# Editing a nanobody against an exonuclease domain-containing protein

Target, an exonuclease domain-containing protein from Alphaproteobacteria: MTWQKVWVTDVEGNGATPPEIVEIALLELIDLRPTGRAFHWLVKPELPIAAAVTKIHGLSDDDVADAPSIDDIAEDVVTWTDGSVIVGHNVRVELDVIGRSISGWQPSAAIDTLKLARSLRPGLSSYSLENLGAALNLTAEAERQTGLKHHSAQFDVALTALLFTALLEPLDRDARDLRARDADILFRSQESFL

Starting nanobody, numbered sequentially along its chain: QVQLVESGGGLVQAGDSLTLSCAASGRTFSIKAMGWFRQHPGKEREFVASITWIGGRTYYADSVKGRFTISRDDVKNMVYLQMNSLKPEDTAVYYCAALRVSGFTSWPNSYDYWGQGTQVTVSS

Computed backbone of the complex, before any changes:
């Protein structure tokens, strides 16, 4: 499995059915370490942001009024992440939303840190990103790396990257490859149909 | 293929104001955002402020918010950093940087082009 380089990915949606992207963040890791390449976009959706969703991620229609459309940024997103390994917390959300929003976008693997955490740190009362950040004492470092103090896709992708490293770094090479493969939701789906 | 040149640095007193300028030349059509970083003696470069071309969105580090203002002149391909209420801790080399990507980043390694830097010294 060639996952030495990954893009940690997080999106927020507008609450429509199906949801449209309003925020996307990317952070590059090589060999479980940040390269220092990270990107963030606000995106203006076609349909308004539902008030219930604003209460979750803090973005309203006013926040994205002047943002680029998904079409304006699609080439940038494809350039960095198409054919790559992506990492996310509950990463099916990213696969579904980005794959629907950007034609022809296809990662080679999608490693789910939620599945990794359930496997490698069993017995927690919650596997939310926030609880795992607190339980593994990662939150302060994510704040330091981003230079920002909001709960945003940018913060969440930094925290997810720290979680991914914290879960895998203690393992030897063979164990890392096995656990990453077991948490790859594209690989597991493909194996089930063979 | 993009050159960035900072100007406007110098020695000032605490409480003073100073305006930095950054001129972009070359293939400037590829620039989608510009920003300012600073490097304190013996420290890593840190994010100060940035502005995007689409939407004119501005971003600031917490340490400068309310004191510094970033602005642009896209006709002249210029970016400005107005620094008010300067403090000794603002003493640093200030760098202009540019992105070919429309998004925001506070990470120096994400920036495609860099200027040579201009010294700002704030004495007490």
């Amino acid at each position: 499995m060639t996952w030495q380089k990954v893009w940690v990915t997080d999106v927020e949606g507008n609450g429509a059915t199906p949801p449209e992207i309003v925020e996307i963040a990317l952070l590059e890791l090589i060999d479980l370490r940040p390269t220092g390449r990270a990107f963030h976009w606000l995106v203006k959706p076609e349909l308004p942001i539902a008030a219930a969703v604003t209460k979750i991620h803090g973005l309203s229609d006013d926040d994205v009024a002047d943002a680029p459309s998904i079409d304006d940024i699609a080439e940038d997103v494809v350039t960095w992440t198409d054919g790559s390994v992506i990492v996310g917390h509950n990463v099916r959300v990213e696969l579904d939303v980005i794959g629907r929003s950007i034609s022809g976008w296809q990662p080679s693997a999608a490693i789910d840190t939620l599945k990794l955490a359930r496997s490698l740190r069993p017995g927690l009362s919650s596997y939310s990103l926030e609880n795992l950040g607190a339980a593994l004492n990662l939150t302060a470092e994510a704040e330091r790396q981003t230079g920002l103090k909001h709960h945003s896709a940018q913060f969440d992708v930094a925290l997810t990257a720290l979680l991914f490293t914290a879960l895998l770094e203690p393992l030897d090479r063979d164990a890392r490859d096995l656990r990453a493969r077991d948490a790859d939701i594209l690989f597991r789906s493909q194996e089930s149909f063979l | 293929q993009v050159q960035l040149v900072e100007s406007g640095g110098g020695l000032v007193q605490a409480g003073d104001s100073l305006t930095l300028s950054c001129a972009a030349s070359g293939r400037t059509f590829s620039i989608k955002a510009m920003g300012w970083f600073r490097q304190h003696p013996g420290k890593e470069r840190e994010f100060v402020a940035s502005i995007t071309w689409i939407g004119g969105r501005t971003y600031y580090a917490d340490s400068v918010k309310g004191r510094f203002t970033i602005s642009r002149d896209d006709v002249k391909n210029m970016v400005y950093l107005q620094m008010n209420s300067l403090k000794p801790e603002d003493t640093a080399v200030y760098y202009c940087a540019a992105l070919r990507v429309s998004g925001f980043t506070s990470w120096p390694n994400s920036y495609d082009y860099w200027g040579q830097g201009t010294q700002v010294t704030v004495s007490s």

All structures here are generated by a model, and the effects on binding are predicted from them rather than measured.

## Step 1

In what direction, if any, would the binder edits G103→W and S106→Y move predicted binding? Downward.

Within CDR3, G103 grazes the target's H40 and W41, while S106 hydrogen-bonds to the backbone of the target's T146. The variant has no reliable pose. Either new ring might crowd this close approach. The starting design remains the template, the best design so far, on which the next edits are made.

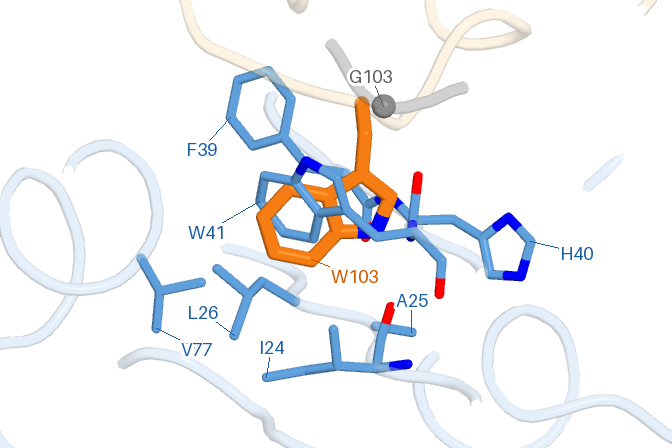
G103→W overlaid on the template's pose near target F39, H40 and W41, with the old side chain gray, the new one orange and target residues blue. Dashes in these pictures mark polar contacts in a single prediction; the discussion ignores those that don't recur across predictions.

## Step 2

Suppose T105→I were present. Would the model expect a poorer binder? Yes, a poorer one.

T105, in CDR3, hydrogen-bonds to the backbone of the target's A38. Isoleucine is also branched but has no hydroxyl, which may explain why the model cannot place this variant convincingly. T105 stays.

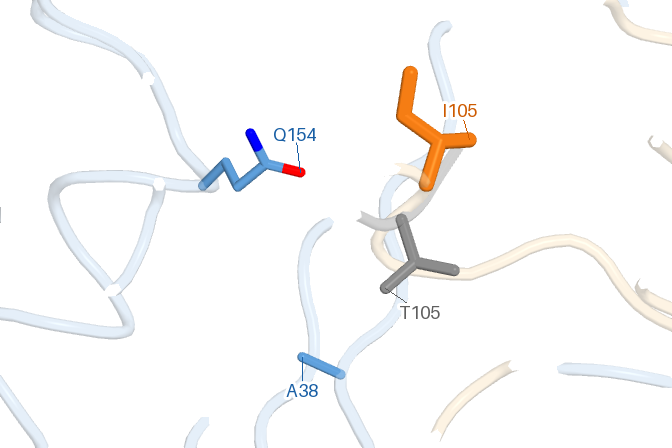
T105→I overlaid on the template's pose beside target A38 and Q154.

## Step 3

Do K32→N and G103→W leave predicted affinity intact? No, it drops.

K32, in CDR1, forms a salt bridge with the target's helical D76, which neutral asparagine cannot reproduce. Tryptophan again adds bulk beside the target's H40 and W41. No dependable pose emerges, and either edit could be responsible, so neither is kept.

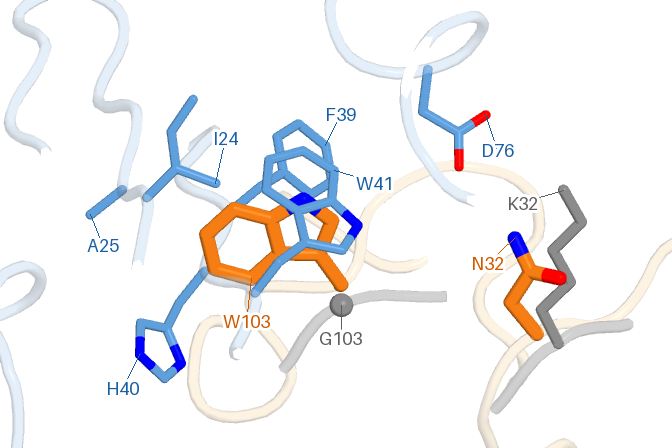
K32→N and G103→W overlaid on the template's pose near target H40, W41 and D76.

## Step 4

Which way, if at all, would I54→V and T105→S move predicted binding? Upward.

In CDR2, I54 rests against the target's P68, whereas the shorter valine only brushes the target's D72. S105 retains a hydroxyl and the hydrogen bond to the target's A38 backbone. Meanwhile, binder L99 gains contact with target F39. Trimming side chains may let the loops settle, though neither edit can be credited alone. Both enter the template.

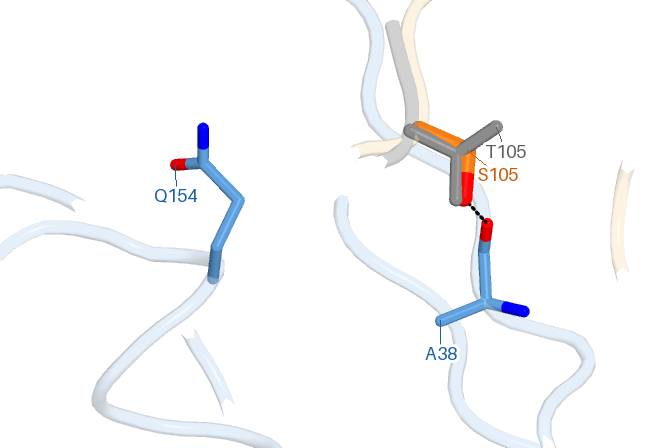
T105→S beside target A38 and Q154.

## Step 5

Suppose S105→T and N109→G were present. Would predicted binding be poorer? Yes, it would.

N109, in CDR3, hydrogen-bonds to the backbone of T35 and lies against G36, both in a target loop. The variant's placement is uncertain. Threonine has already bonded to the target's A38 from position 105, so losing the asparagine side chain seems the likelier cause. The template is unchanged.

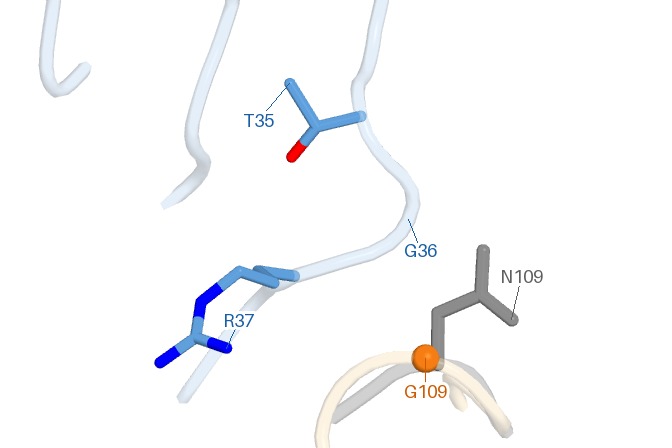
N109→G beside target T35, G36 and R37.

## Step 6

Do V101→R and G103→Y preserve predicted affinity? No, it falls sharply.

V101, in CDR3, nestles among the target's F39, W41, D76 and W80, a largely aromatic patch. Arginine brings a long, charged side chain there, while tyrosine adds a ring beside the target's H40 and W41. Either could account for the lack of a credible pose. Both are discarded.

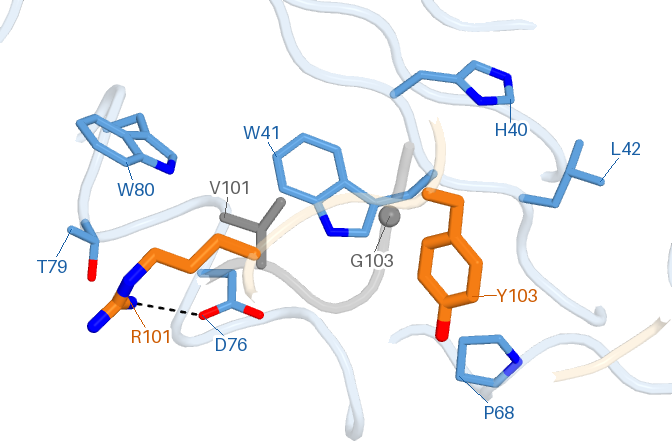
V101→R and G103→Y near target H40, W41, D76 and W80.

## Step 7

In what direction, if any, would F104→Y and S110→F move predicted binding? Steeply downward.

In CDR3, F104 pairs its backbone with the target's H40 and leans on H40 and Q154. S110 hydrogen-bonds to the target backbone at G36 and A38 and touches F39. The model finds no trustworthy pose. Trading serine's hydroxyl for a ring looks more disruptive, but the tyrosine could also contribute. Neither is retained.

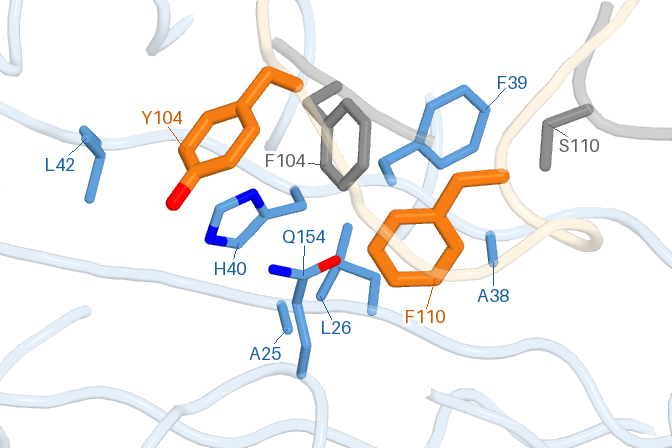
F104→Y and S110→F near target A38, F39, H40 and Q154.

## Step 8

Suppose R100→G and V101→L were present. Would the model expect a poorer binder? No, one about as good as before.

In CDR3, R100 only skims the target's D76, and glycine makes no lasting contact. L101 meets the same target residues as valine: F39, W41, D76 and W80. The arginine therefore seems dispensable, and the aromatic patch appears to accept a slightly larger hydrophobic side chain. With no gain, the template stands.

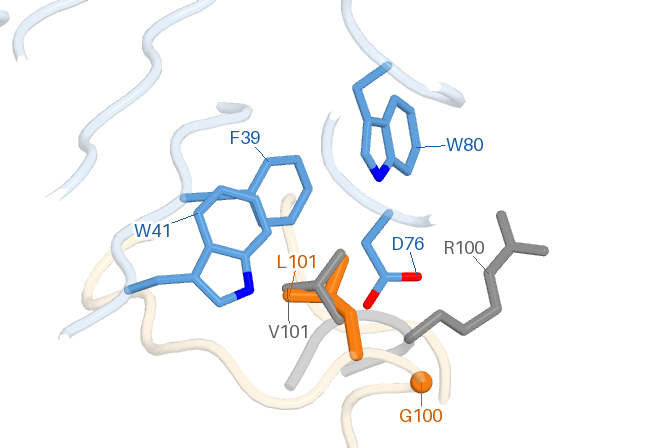
R100→G and V101→L near target F39, W41, D76 and W80.

## Step 9

Does L99→A leave predicted affinity intact? It actually increases it.

Shortening this CDR3 residue removes its contact with the target's F39, while binder V54 now sits against target P68 and D72. The smaller side chain may let the binder seat differently, but the contacts do not fully explain the gain. A99 joins the template.

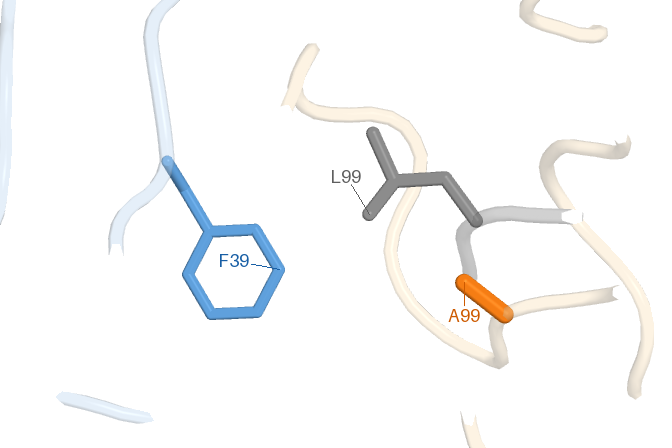
L99→A beside target F39.

## Step 10

Which way, if at all, would V101→K and W107→N move predicted binding? Far downward.

Lysine puts a charge where valine meets the target's aromatic patch. Further along CDR3, W107 covers the target's P34, G36 and A38, a surface that small, polar asparagine would probably leave exposed. The variant cannot be positioned with confidence, and the two effects cannot be separated. Both edits are dropped.

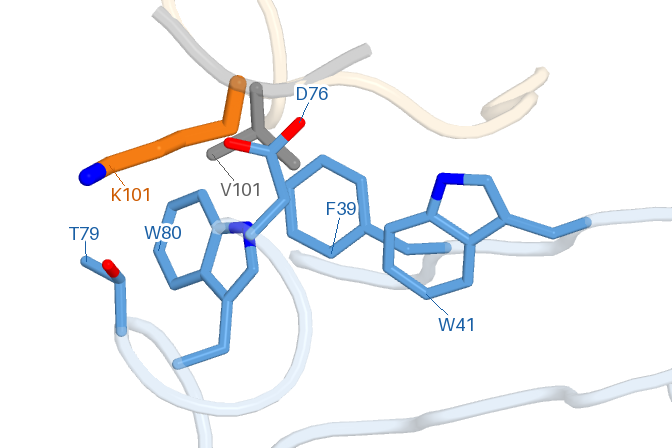
V101→K near target F39, W41, D76 and W80.

## Step 11

Suppose R57→S were present. Would predicted binding be poorer? No, about the same.

R57, in CDR2, lies against the target's L42 and A67, whereas serine merely grazes the target's D66, A67 and P68. The long side chain apparently adds little in this pose. The template keeps R57.

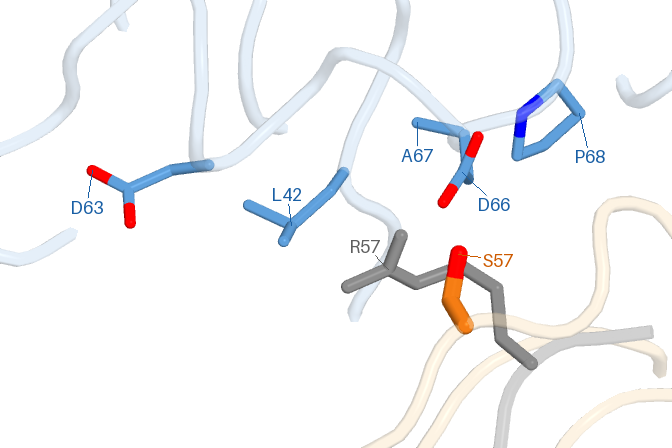
R57→S near target L42, D66, A67 and P68.

## Step 12

Do G103→D and S105→T leave predicted affinity intact? Affinity actually rises.

G103 only brushes the target strand from F39 to W41. D103 pairs backbone to backbone with the target's H40, makes another hydrogen bond to that histidine, presses against H40 and W41, and bonds to the L42 backbone. A short hydrogen-bond acceptor seems well matched to this strand. T105 keeps the bond to target A38 and adds one to target Q154.

The pose also shifts. Binder R57 forms a salt bridge with target D63, and the binder's framework D62 gains one with target K149, plus a backbone pairing with target G147. Binder V54 leaves target P68 and D72, and binder V101 leaves target W80. The gain belongs to the two edits together, and both enter the template.

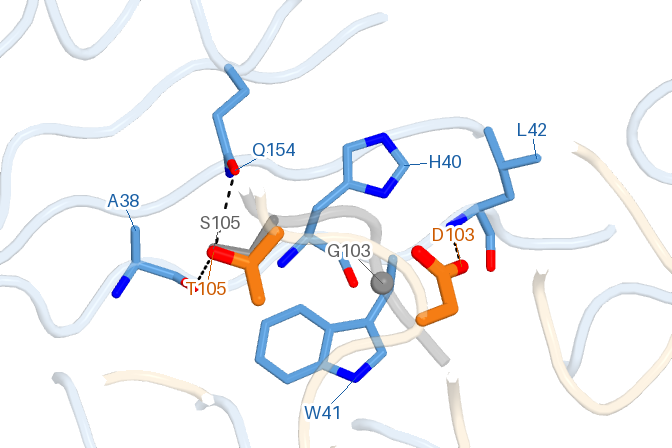
G103→D and S105→T near target A38, H40, W41, L42 and Q154, with the old binder overlaid on the new pose.

## Step 13

In what direction, if any, would V101→R move predicted binding? Sharply downward.

Arginine keeps the backbone hydrogen bond to the target's W41 and gains a salt bridge with the target's D76. However, valine's packing against F39, W41 and D76 disappears, and binder S110 loses its bond to target G36. This lone edit suggests that a snug hydrophobic fit is worth more here than a charge pair. V101 stays.

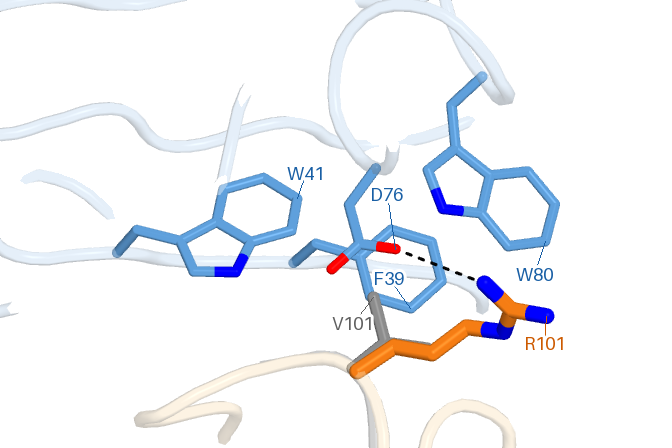
V101→R near target F39, W41, D76 and W80.

## Step 14

Suppose Y59→L and D103→Y were present. Would the model expect a poorer binder? Yes, a much poorer one.

Y59, in CDR2, has only glancing contact with the target's H40 and L42, while D103 hydrogen-bonds to both. No convincing pose results. Replacing the aspartate with a ring is the likelier cause, though the leucine is not tested separately. The template holds.

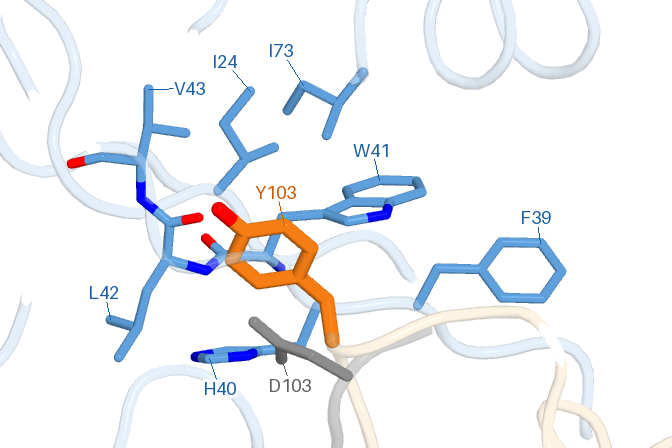
D103→Y overlaid on the template's pose near target H40, W41 and L42.

## Step 15

Do V101→Y and D103→T preserve predicted affinity? No, it drops steeply.

Tyrosine may be too large for valine's place against the target's F39 and W41. Threonine is polar but lacks aspartate's carboxylate, and may not sustain the bonds to the target's H40 and L42. With the pose unresolved, both explanations remain open. Neither edit is adopted.

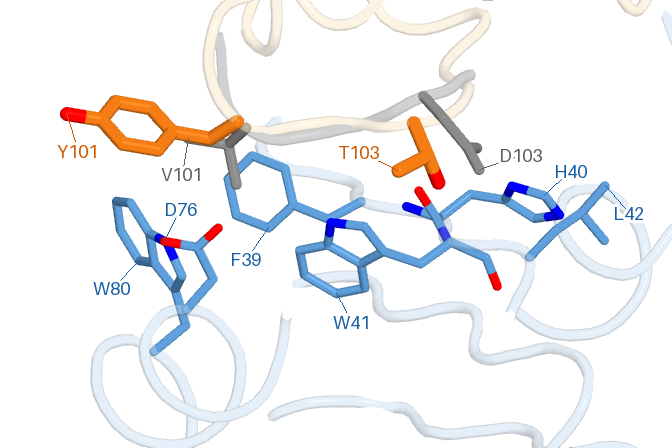
V101→Y and D103→T overlaid on the template's pose near target F39, H40, W41 and L42.

## Step 16

Which way, if at all, would R57→E and S106→R move predicted binding? Far downward.

Glutamate reverses the charge that pairs with the target's D63, inviting repulsion. S106 sits close against the target's T146, bonding to its backbone, and uses its own backbone to bond to the target's Q154. Arginine may not fit there. The model settles on no firm pose, and both edits are set aside.

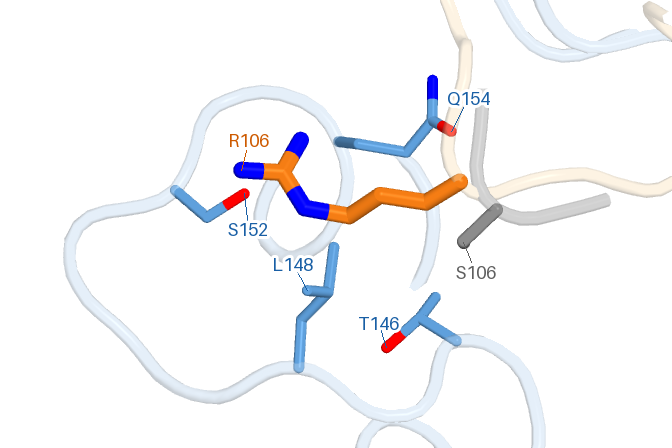
S106→R overlaid on the template's pose near target T146, L148 and Q154.

## What this target wants

The best design overall comes from step 12: QVQLVESGGGLVQAGDSLTLSCAASGRTFSIKAMGWFRQHPGKEREFVASITWVGGRTYYADSVKGRFTISRDDVKNMVYLQMNSLKPEDTAVYYCAAARVSDFTSWPNSYDYWGQGTQVTVSS

It carries I54→V, L99→A and G103→D, with position 105 back at threonine. It is predicted to bind far better than the starting nanobody, although its modelled interface is only moderately confident.

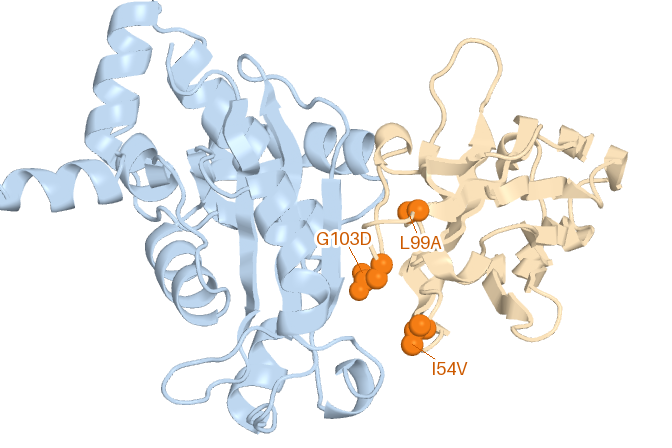
The final complex, with the target pale blue, the binder pale orange and side chains that differ from the start shown as orange spheres.

The predictions favor a CDR3 laid along the target strand from A38 to L42. Binder position 101 suits a modest hydrophobic residue, valine or leucine, against target F39 and W41. Position 103 does best with aspartate bonding to target H40, and 105 with a small hydroxyl side chain near target A38. Alanine is preferred over leucine at 99.

The predictions also favor keeping the binder's F104 and W107 for packing, and its small polar S106, N109 and S110 for bonds to the target backbone, though these positions were only edited alongside others. Around this core, binder K32, R57 and D62 complement the charges on target D76, D63 and K149.

The clearest things to avoid are arginine at 101 and isoleucine at 105, each of which lowers predicted binding alone. Paired edits also caution against lysine or tyrosine at 101, bulky residues at 103, 106 or 110, and a negative charge at 57.